# A nanobody on the strand edge of a Stappia acyl dehydratase

A glutamine stands out from an exposed strand of the acyl dehydratase from Stappia, its amide able both to give and to accept hydrogen bonds. The nanobody studied here lays its CDR3 loop along that strand, beside the methionines of a neighbouring helix. All the structures are computed, as is every verdict on whether binding rises or falls, and none has been checked by experiment.

Target sequence: MADAGPVFTVGDRLLSGNARHLPARDIEAYADASGDRNPIHLDDSAAQGVGLPGSIVHGMLVMGQFEAALCAWRAGLTIQTLQTRFLRPLPVGATIHVEGRIAKVLDARSAIVRLSVRDDEGHTICVGDATVSV

Starting nanobody: QVQLVESGGGSVQAGGSLRLSCAASGVVSSLDTMGWFRQAPGKQREFVAAIKIRTGNTYYADSVKGRFTITRDNAKNTMYLQMDSLKPEDTAVYYCNAVSKEDPHTFTMYWGQGTQVTVSS

The two are predicted to dock like this:
Amino acid sequence: MADAGPVFTVGDRLLSGNARHLPARDIEAYADASGDRNPIHLDDSAAQGVGLPGSIVHGMLVMGQFEAALCAWRAGLTIQTLQTRFLRPLPVGATIHVEGRIAKVLDARSAIVRLSVRDDEGHTICVGDATVSV
Amino acid sequence: QVQLVESGGGSVQAGGSLRLSCAASGVVSSLDTMGWFRQAPGKQREFVAAIKIRTGNTYYADSVKGRFTITRDNAKNTMYLQMDSLKPEDTAVYYCNAVSKEDPHTFTMYWGQGTQVTVSS
Repeated sequence: MADAGPVFTVGDRLLSGNARHLPARDIEAYADASGDRNPIHLDDSAAQGVGLPGSIVHGMLVMGQFEAALCAWRAGLTIQTLQTRFLRPLPVGATIHVEGRIAKVLDARSAIVRLSVRDDEGHTICVGDATVSV
Repeated sequence: QVQLVESGGGSVQAGGSLRLSCAASGVVSSLDTMGWFRQAPGKQREFVAAIKIRTGNTYYADSVKGRFTITRDNAKNTMYLQMDSLKPEDTAVYYCNAVSKEDPHTFTMYWGQGTQVTVSS
């Protein structure tokens, strides 16, 4: 699959073939590892008390899915910056898909990748812009 | 717009110590978290340690607990990683990482260029 063409081409897609399931057990493990034990992530009643339908996944855990997808997409890829804007809370237990595409080529070795996380119902959970290089 | 500069890497014998520094500059008032990751040849980048800016709470990967200590000098916007009792498996490029929270829904993650740590038997 080696290609003599440019390293990055506008429109090239990040291929994420597998959906990611985020069960409560994974959220509990993340809360322990990160130290973010805000009850809106762990307790449905606490989340409902602030107007959410139930417990939600940590924003930083969702943001980490972009990083994982980028590194799996291109070996040796360096992420310089990753900006993420959260549009919708993601319920604990959801299944998500990460998508991306090269939105802009900055030079021969760097680009901006536009990313999104969508749930199984087609809602966009968050969008991201990553500046990457090889 | 945060810039991160690591220093303090080098070579040391097993059982030795090193201290890494990461200086943050630019728009640092919105920093939420700073930390360290490392990547050994042929392995995925892995979490090492982090510190929450507001609270000072620290977090460590199990593989480094008791040996590594993360601290921060608020006046200098500089984070340190004291690495004691170093082992050959600690050999890696160490990356400084920071997360800023620009508003309730927008987070930006920044990475440094990395500094090599080599621990020989």

Residues are numbered sequentially along each chain, without an antibody numbering scheme. In the starting model, the binder's His105, Phe107, Met109 and Trp111 form backbone hydrogen bonds with the target's Phe86, Thr84, Leu82 and Gln80, respectively. Side chains along a strand alternate in direction, so binder positions 107 and 109 face the helix, while 106, 108 and 110 lie on the side of the target's Gln83 and Thr81.

Every change is made in the binder. Each mutant is built from and compared with the baseline, the best design up to that point.

## The two faces of the paired strand

The first mutant changes tyrosine 59 to tryptophan, phenylalanine 107 to tryptophan and threonine 108 to leucine. Tyr59, in CDR2, rests against the target's Ser34 and Gly35. Phe107 contacts the target's Met63 and Phe86, and Thr108 lies against its Gln83 and hydrogen-bonds to it.

Predicted binding is reduced, and the model cannot place the nanobody reliably. Leucine has no hydroxyl to offer the glutamine, and either tryptophan may be too bulky, but the three effects cannot be separated.

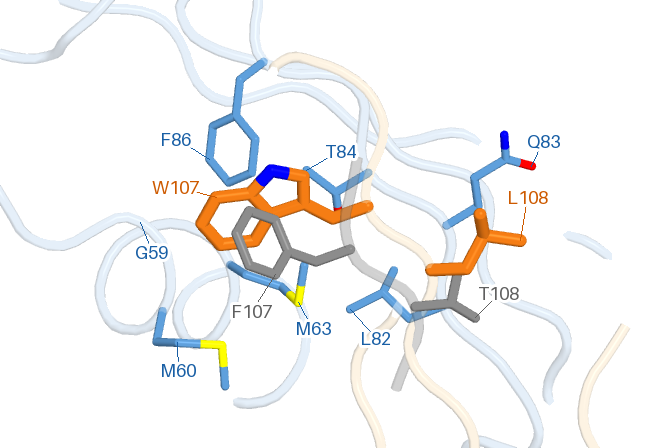
Binder phenylalanine 107 to tryptophan and threonine 108 to leucine near the target's Met63, Gln83 and Phe86, with old side chains in gray, new ones in orange and target residues in blue. Throughout, dashed lines are the polar contacts of just the one model drawn; the discussion ignores those that don't recur across predictions.

The next mutant combines tyrosine 59 to phenylalanine, threonine 106 to aspartate and tyrosine 110 to histidine. Tyr59 is the CDR2 contact just described, while Thr106 leans on the target's Gln83 and Tyr110 covers its Thr81.

The result is a large reduction in predicted binding, with no dependable pose. Aspartate brings a charge that is costly to shield from water, and histidine offers a smaller, more polar ring. Either might weaken this face of the strand.

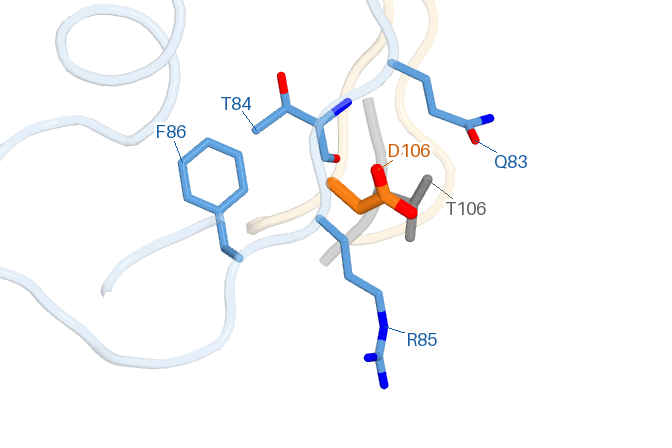
Binder threonine 106 to aspartate, laid onto the baseline pose, beside the target's Gln83, Thr84, Arg85 and Phe86.

## Around the target's Gln83

Glutamate 102 to glycine is tested alone. This CDR3 glutamate only grazes the target's Gln83.

Predicted binding is reduced, and the position of the nanobody becomes uncertain. So faint a contact hardly explains the loss. Glycine may instead loosen the loop, making it more costly to hold in line with the target strand.

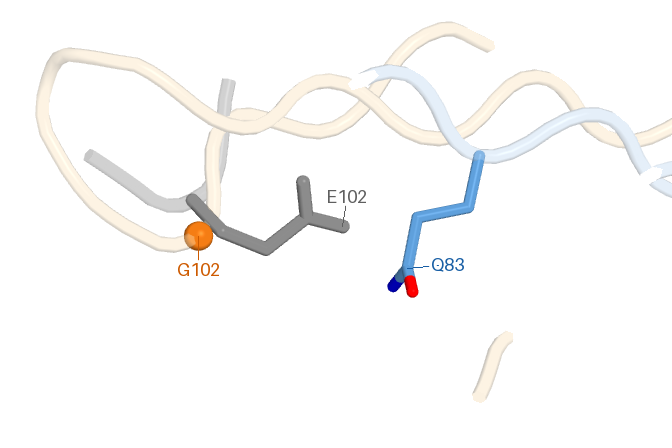
Binder glutamate 102 to glycine next to the target's Gln83.

Another mutant pairs glutamate 102 to aspartate with threonine 106 to alanine. Both original residues meet the target's Gln83, the glutamate lightly and the threonine more closely.

Here too predicted binding is reduced, and no trustworthy pose emerges. Aspartate keeps the charge on a shorter arm, whereas alanine gives up both a hydroxyl and the branched shape that favors extended strands. Losing the threonine is a plausible cause, though it is not isolated.

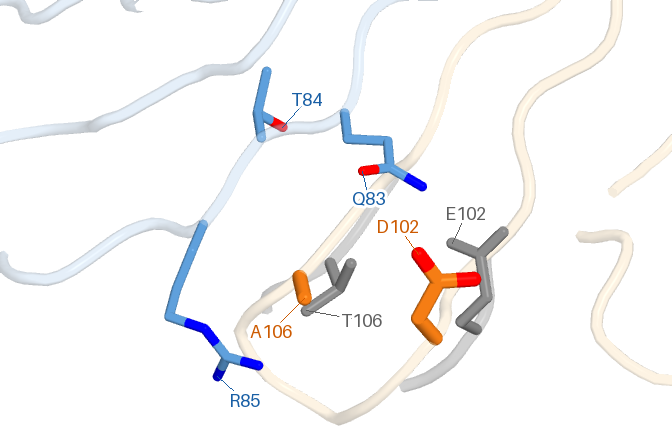
Binder threonine 106 to alanine and glutamate 102 to aspartate by the target's Gln83, Thr84 and Arg85.

Further along the same face, threonine 108 to alanine is joined by tyrosine 110 to leucine. The threonine hydrogen-bonds to the target's Gln83, and the tyrosine ring lies over its Thr81.

Predicted binding is greatly reduced, leaving no clear pose to inspect. Alanine cannot make the side-chain hydrogen bond, and leucine lacks a broad, flat ring. Together the changes probably remove much of what supports the backbone pairing on this side.

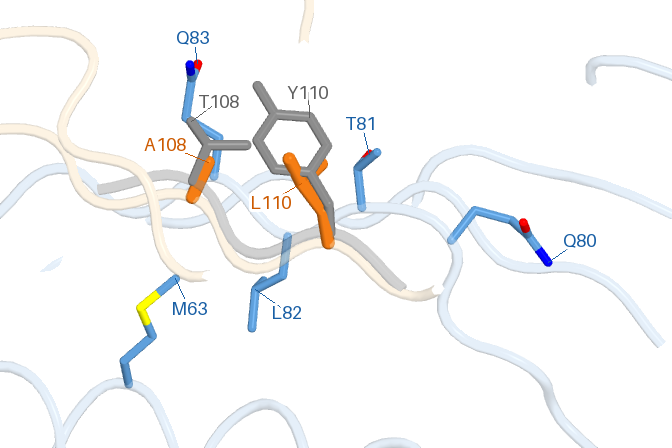
Binder threonine 108 to alanine and tyrosine 110 to leucine, laid onto the baseline pose, opposite the target's Gln80, Thr81, Leu82 and Gln83.

## The helix face and the CDR2 contact

A triple mutant carries tyrosine 59 to glutamine, phenylalanine 107 to tyrosine and methionine 109 to valine. Tyr59 meets the target's Ser34 and Gly35. Phe107 and Met109 both press on its Met63, with Phe107 also reaching Phe86.

Predicted binding is essentially unchanged, and the baseline stays. Tyr107 and Val109 keep the contacts and backbone bonds of their predecessors, while Gln59 only brushes the target. This suggests that the CDR2 contact matters little and that the helix face tolerates similar side chains, although gains and losses could be cancelling.

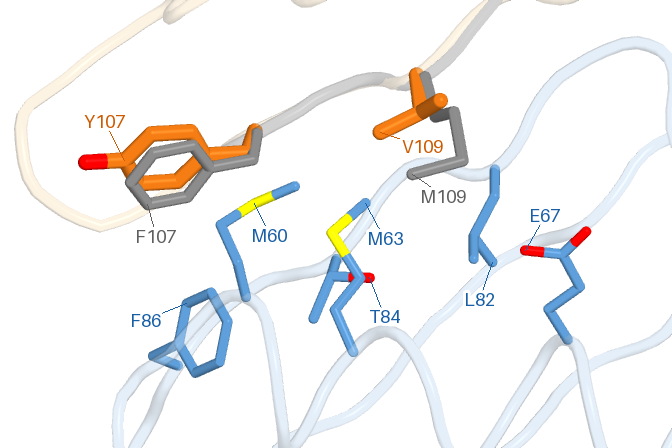
Binder phenylalanine 107 to tyrosine and methionine 109 to valine against the target's Met60, Met63, Leu82 and Phe86.

Tyrosine 59 to phenylalanine is then combined with threonine 106 to serine and threonine 108 to isoleucine. The tyrosine sits by the target's Ser34 and Gly35, and both threonines touch its Gln83, Thr108 with a hydrogen bond.

These modest-looking changes leave predicted binding sharply reduced and the pose unresolved. Serine keeps threonine's hydroxyl without its branching, and isoleucine keeps the branching without the hydroxyl. Since position 59 has tolerated a more drastic replacement, the threonines are the likelier source of the loss.

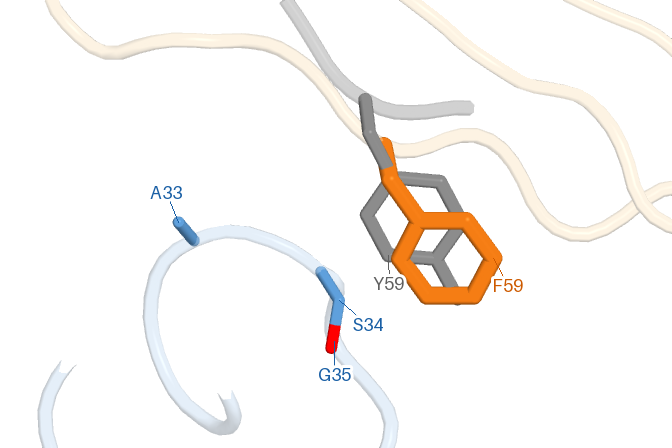
Binder tyrosine 59 to phenylalanine beside the target's Ala33, Ser34 and Gly35.

## Near the target's Phe86

Glutamate 102 to aspartate returns, now with histidine 105 to tyrosine. Glu102 skims the target's Gln83, and His105 bonds through its backbone to the target's Phe86.

Predicted binding is improved, and this mutant becomes the baseline. Asp102 hydrogen-bonds to Gln83, Tyr105 retains the backbone bond, and the binder's Gln113 gains a hydrogen bond to the target's Gln80. The shorter acid may position its carboxylate better, while tyrosine may favor the strand conformation. Neither earns sole credit, especially as aspartate also appeared in the weaker mutant with Ala106.

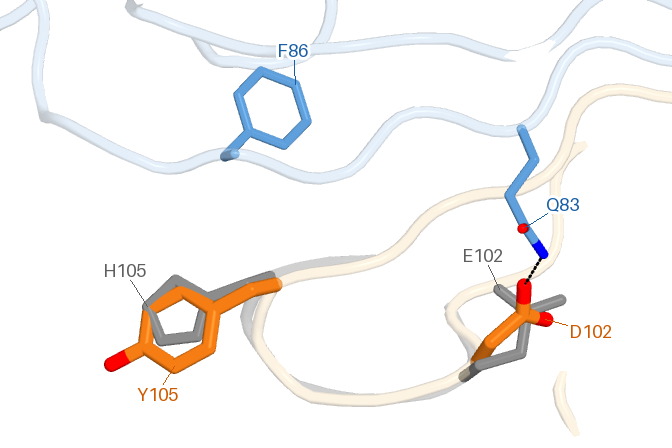
Binder histidine 105 to tyrosine and glutamate 102 to aspartate with the target's Phe86 and Gln83.

On this baseline, phenylalanine 107 to tyrosine is tried alone. The phenylalanine lies against the target's Met63 and Phe86, with its backbone bonded to Thr84.

The added hydroxyl leaves predicted binding about the same, so it is not carried forward. Tyr107 keeps those contacts and extends to the target's Met60, while the binder's Gln113 loses its bond to Gln80. Either ring appears to suit this position, and extra contact need not bring a gain.

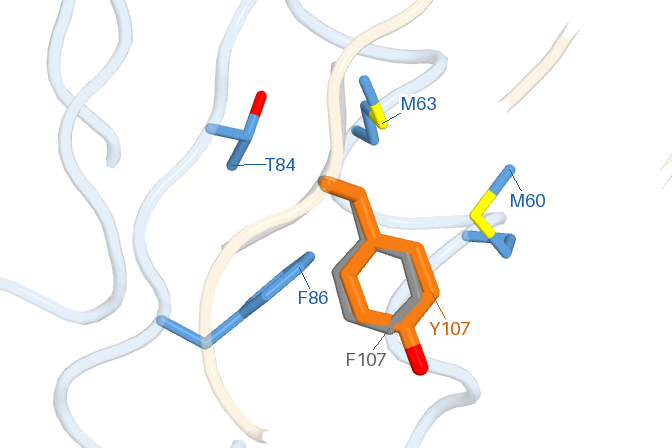
Binder phenylalanine 107 to tyrosine among the target's Met60, Met63, Thr84 and Phe86.

The following mutant makes tyrosine 59 to histidine, phenylalanine 107 to leucine and threonine 108 to methionine. These alter the residues that touch the target's Ser34 and Gly35, its Met63 and Phe86, and its Gln83, respectively.

Predicted binding is much reduced, and the model settles on no convincing arrangement. Leucine is hydrophobic but fills less space than a ring, and methionine is a poor substitute for a hydrogen-bonding hydroxyl. Both faces of the strand may suffer at once.

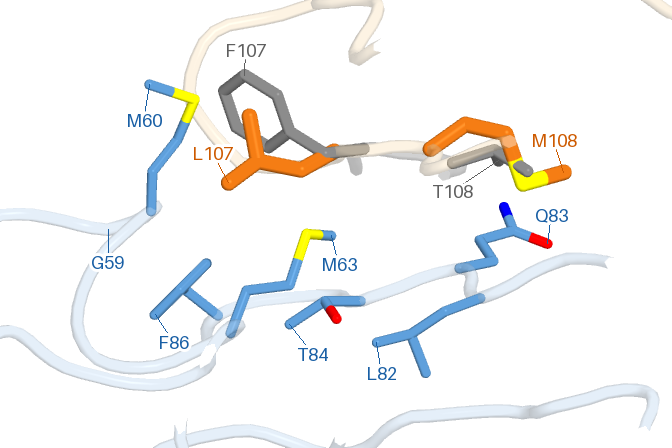
Binder phenylalanine 107 to leucine and threonine 108 to methionine near the target's Met63, Gln83 and Phe86.

## Along the target's Met60 and Met63

Valine 99 to leucine is paired with methionine 109 to glycine. Val99 touches the target's Met60, and Met109 covers its Met63 while forming a backbone bond with Leu82.

For this pair, predicted binding is heavily reduced and the pose is in doubt. Glycine would uncover Met63 and add flexibility within the paired strand. That seems a likelier cause than the slightly larger leucine, though this mutant cannot decide between them.

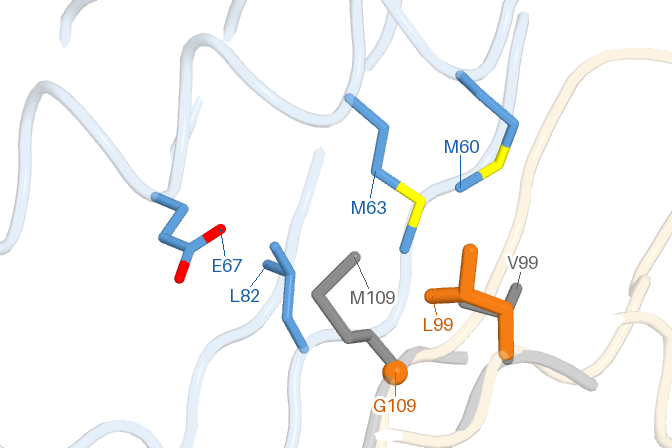
Binder methionine 109 to glycine and valine 99 to leucine, laid onto the baseline pose, facing the target's Met60, Met63, Glu67 and Leu82.

A single change follows, methionine 109 to lysine, at the same residue that lies on the target's Met63 and pairs with its Leu82.

Lysine gives improved predicted binding and enters the baseline. It preserves both contacts, lies against the target's Glu67 and forms a salt bridge with it. Its hydrocarbon stem apparently does the work of methionine, while its charged tip reaches an acid further along the helix. The gain comes even though the binder's Tyr59 leaves Ser34 and Gly35 and its Gln113 loses the bond to Gln80, so those contacts look dispensable.

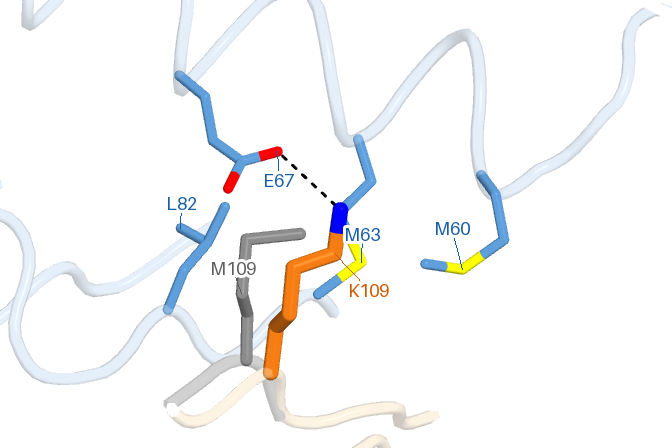
Binder methionine 109 to lysine with the target's Met60, Met63, Glu67 and Leu82.

## Across the middle of the strand

Threonine 108 to isoleucine is next combined with tyrosine 110 to valine. Thr108 still hydrogen-bonds to the target's Gln83, and Tyr110 rests on its Thr81.

Predicted binding is strongly reduced. Ile108 touches Gln83 without hydrogen-bonding to it, the binder's Asp102 also loses its bond to that glutamine, and Val110 makes only glancing contact with the target's Gln80 and Thr81. Both new residues favor strands, so that preference evidently cannot replace polar pairing and surface coverage.

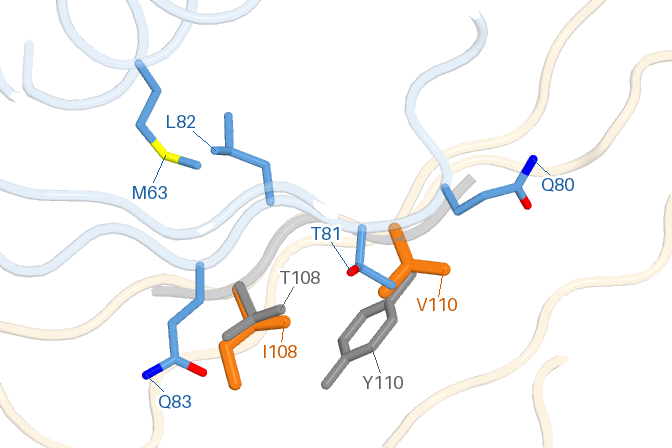
Binder threonine 108 to isoleucine and tyrosine 110 to valine opposite the target's Gln80, Thr81 and Gln83.

Valine 99 to leucine, proline 104 to glutamine and phenylalanine 107 to tyrosine make up another mutant. Val99 meets the target's Met60, and Pro104 has no lasting contact. In this baseline, Phe107 touches the target's Phe86 and bonds through its backbone to Thr84.

Predicted binding is improved, and all three changes are carried forward. Leu99 stays on Met60, Tyr107 spans Met60, Met63 and Phe86, and Gln104 remains clear of the target. Fuller packing around the methionines may help, as may freeing the loop from proline. Tyrosine alone made no difference earlier, so the gain cannot be assigned to it. Leucine's presence here also points to glycine as the problem when those two were paired.

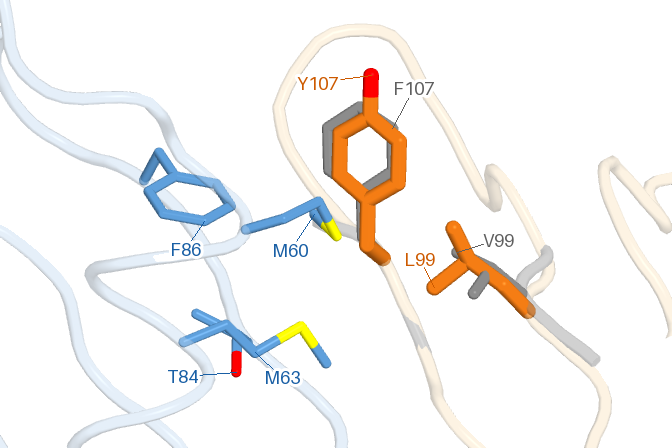
Binder phenylalanine 107 to tyrosine and valine 99 to leucine against the target's Met60, Met63, Thr84 and Phe86.

Tyrosine 107 to leucine is then made with lysine 109 to phenylalanine. The tyrosine covers the target's Met60, Met63 and Phe86, and the lysine crosses its Met63 to pair with Glu67.

A large reduction in predicted binding follows, and the baseline stands. The backbone bonds survive, but Leu107 no longer reaches Met60. Phe109 contacts the target's Met60, Met63 and Leu82, and the binder's Trp111 gains packing against the target's Gln80. This added packing seems unable to make up for losing the salt bridge and the ring at 107.

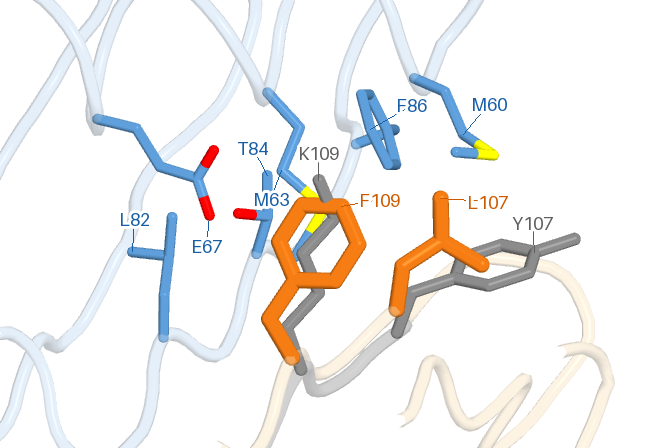
Binder tyrosine 107 to leucine and lysine 109 to phenylalanine among the target's Met60, Met63, Glu67 and Phe86.

## The complex as a whole

The best design differs from the start by Leu99, Asp102, Gln104, Tyr105, Tyr107 and Lys109. Its predicted binding is greatly improved over the start, although the modelled interface is only moderately certain. In it, the retained Thr106 also hydrogen-bonds to the target's Arg85.

Final nanobody: QVQLVESGGGSVQAGGSLRLSCAASGVVSSLDTMGWFRQAPGKQREFVAAIKIRTGNTYYADSVKGRFTITRDNAKNTMYLQMDSLKPEDTAVYYCNALSKDDQYTYTKYWGQGTQVTVSS

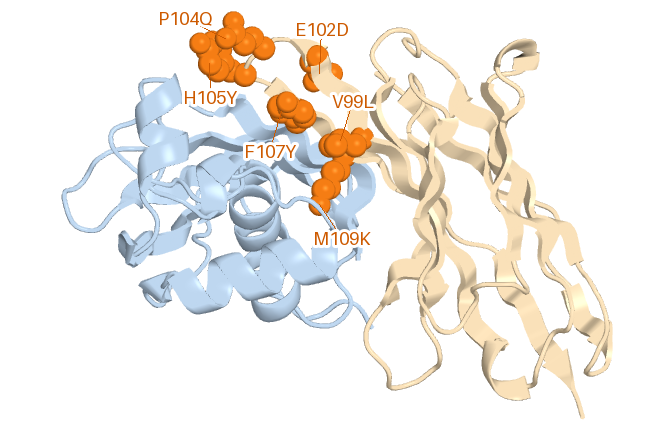
The final complex, with the target in pale blue, the binder in pale orange and the side chains that differ from the start as orange spheres.

The predictions favor a binder that pairs with the target strand from Gln80 to Phe86, through the backbone of positions 105, 107, 109 and 111. Toward the helix, they favor phenylalanine or tyrosine at 107, an aliphatic residue at 99 against Met60, and lysine at 109 to cross Met63 and reach Glu67. On the other face, they favor Asp102, Thr106 and Thr108 around the target's Gln83, and Tyr110 over its Thr81. The best design also has tyrosine at 105 and Trp111 against the target's Ile79, while the CDR2 contact appears optional.

The changes to avoid are glycine at 102 or 109, leucine or tryptophan at 107, nonpolar residues at 108, replacement of Thr106 and smaller side chains at 110. Most were tested only in combination, so these cautions are less secure than the predicted benefit of lysine at 109, which was tested alone.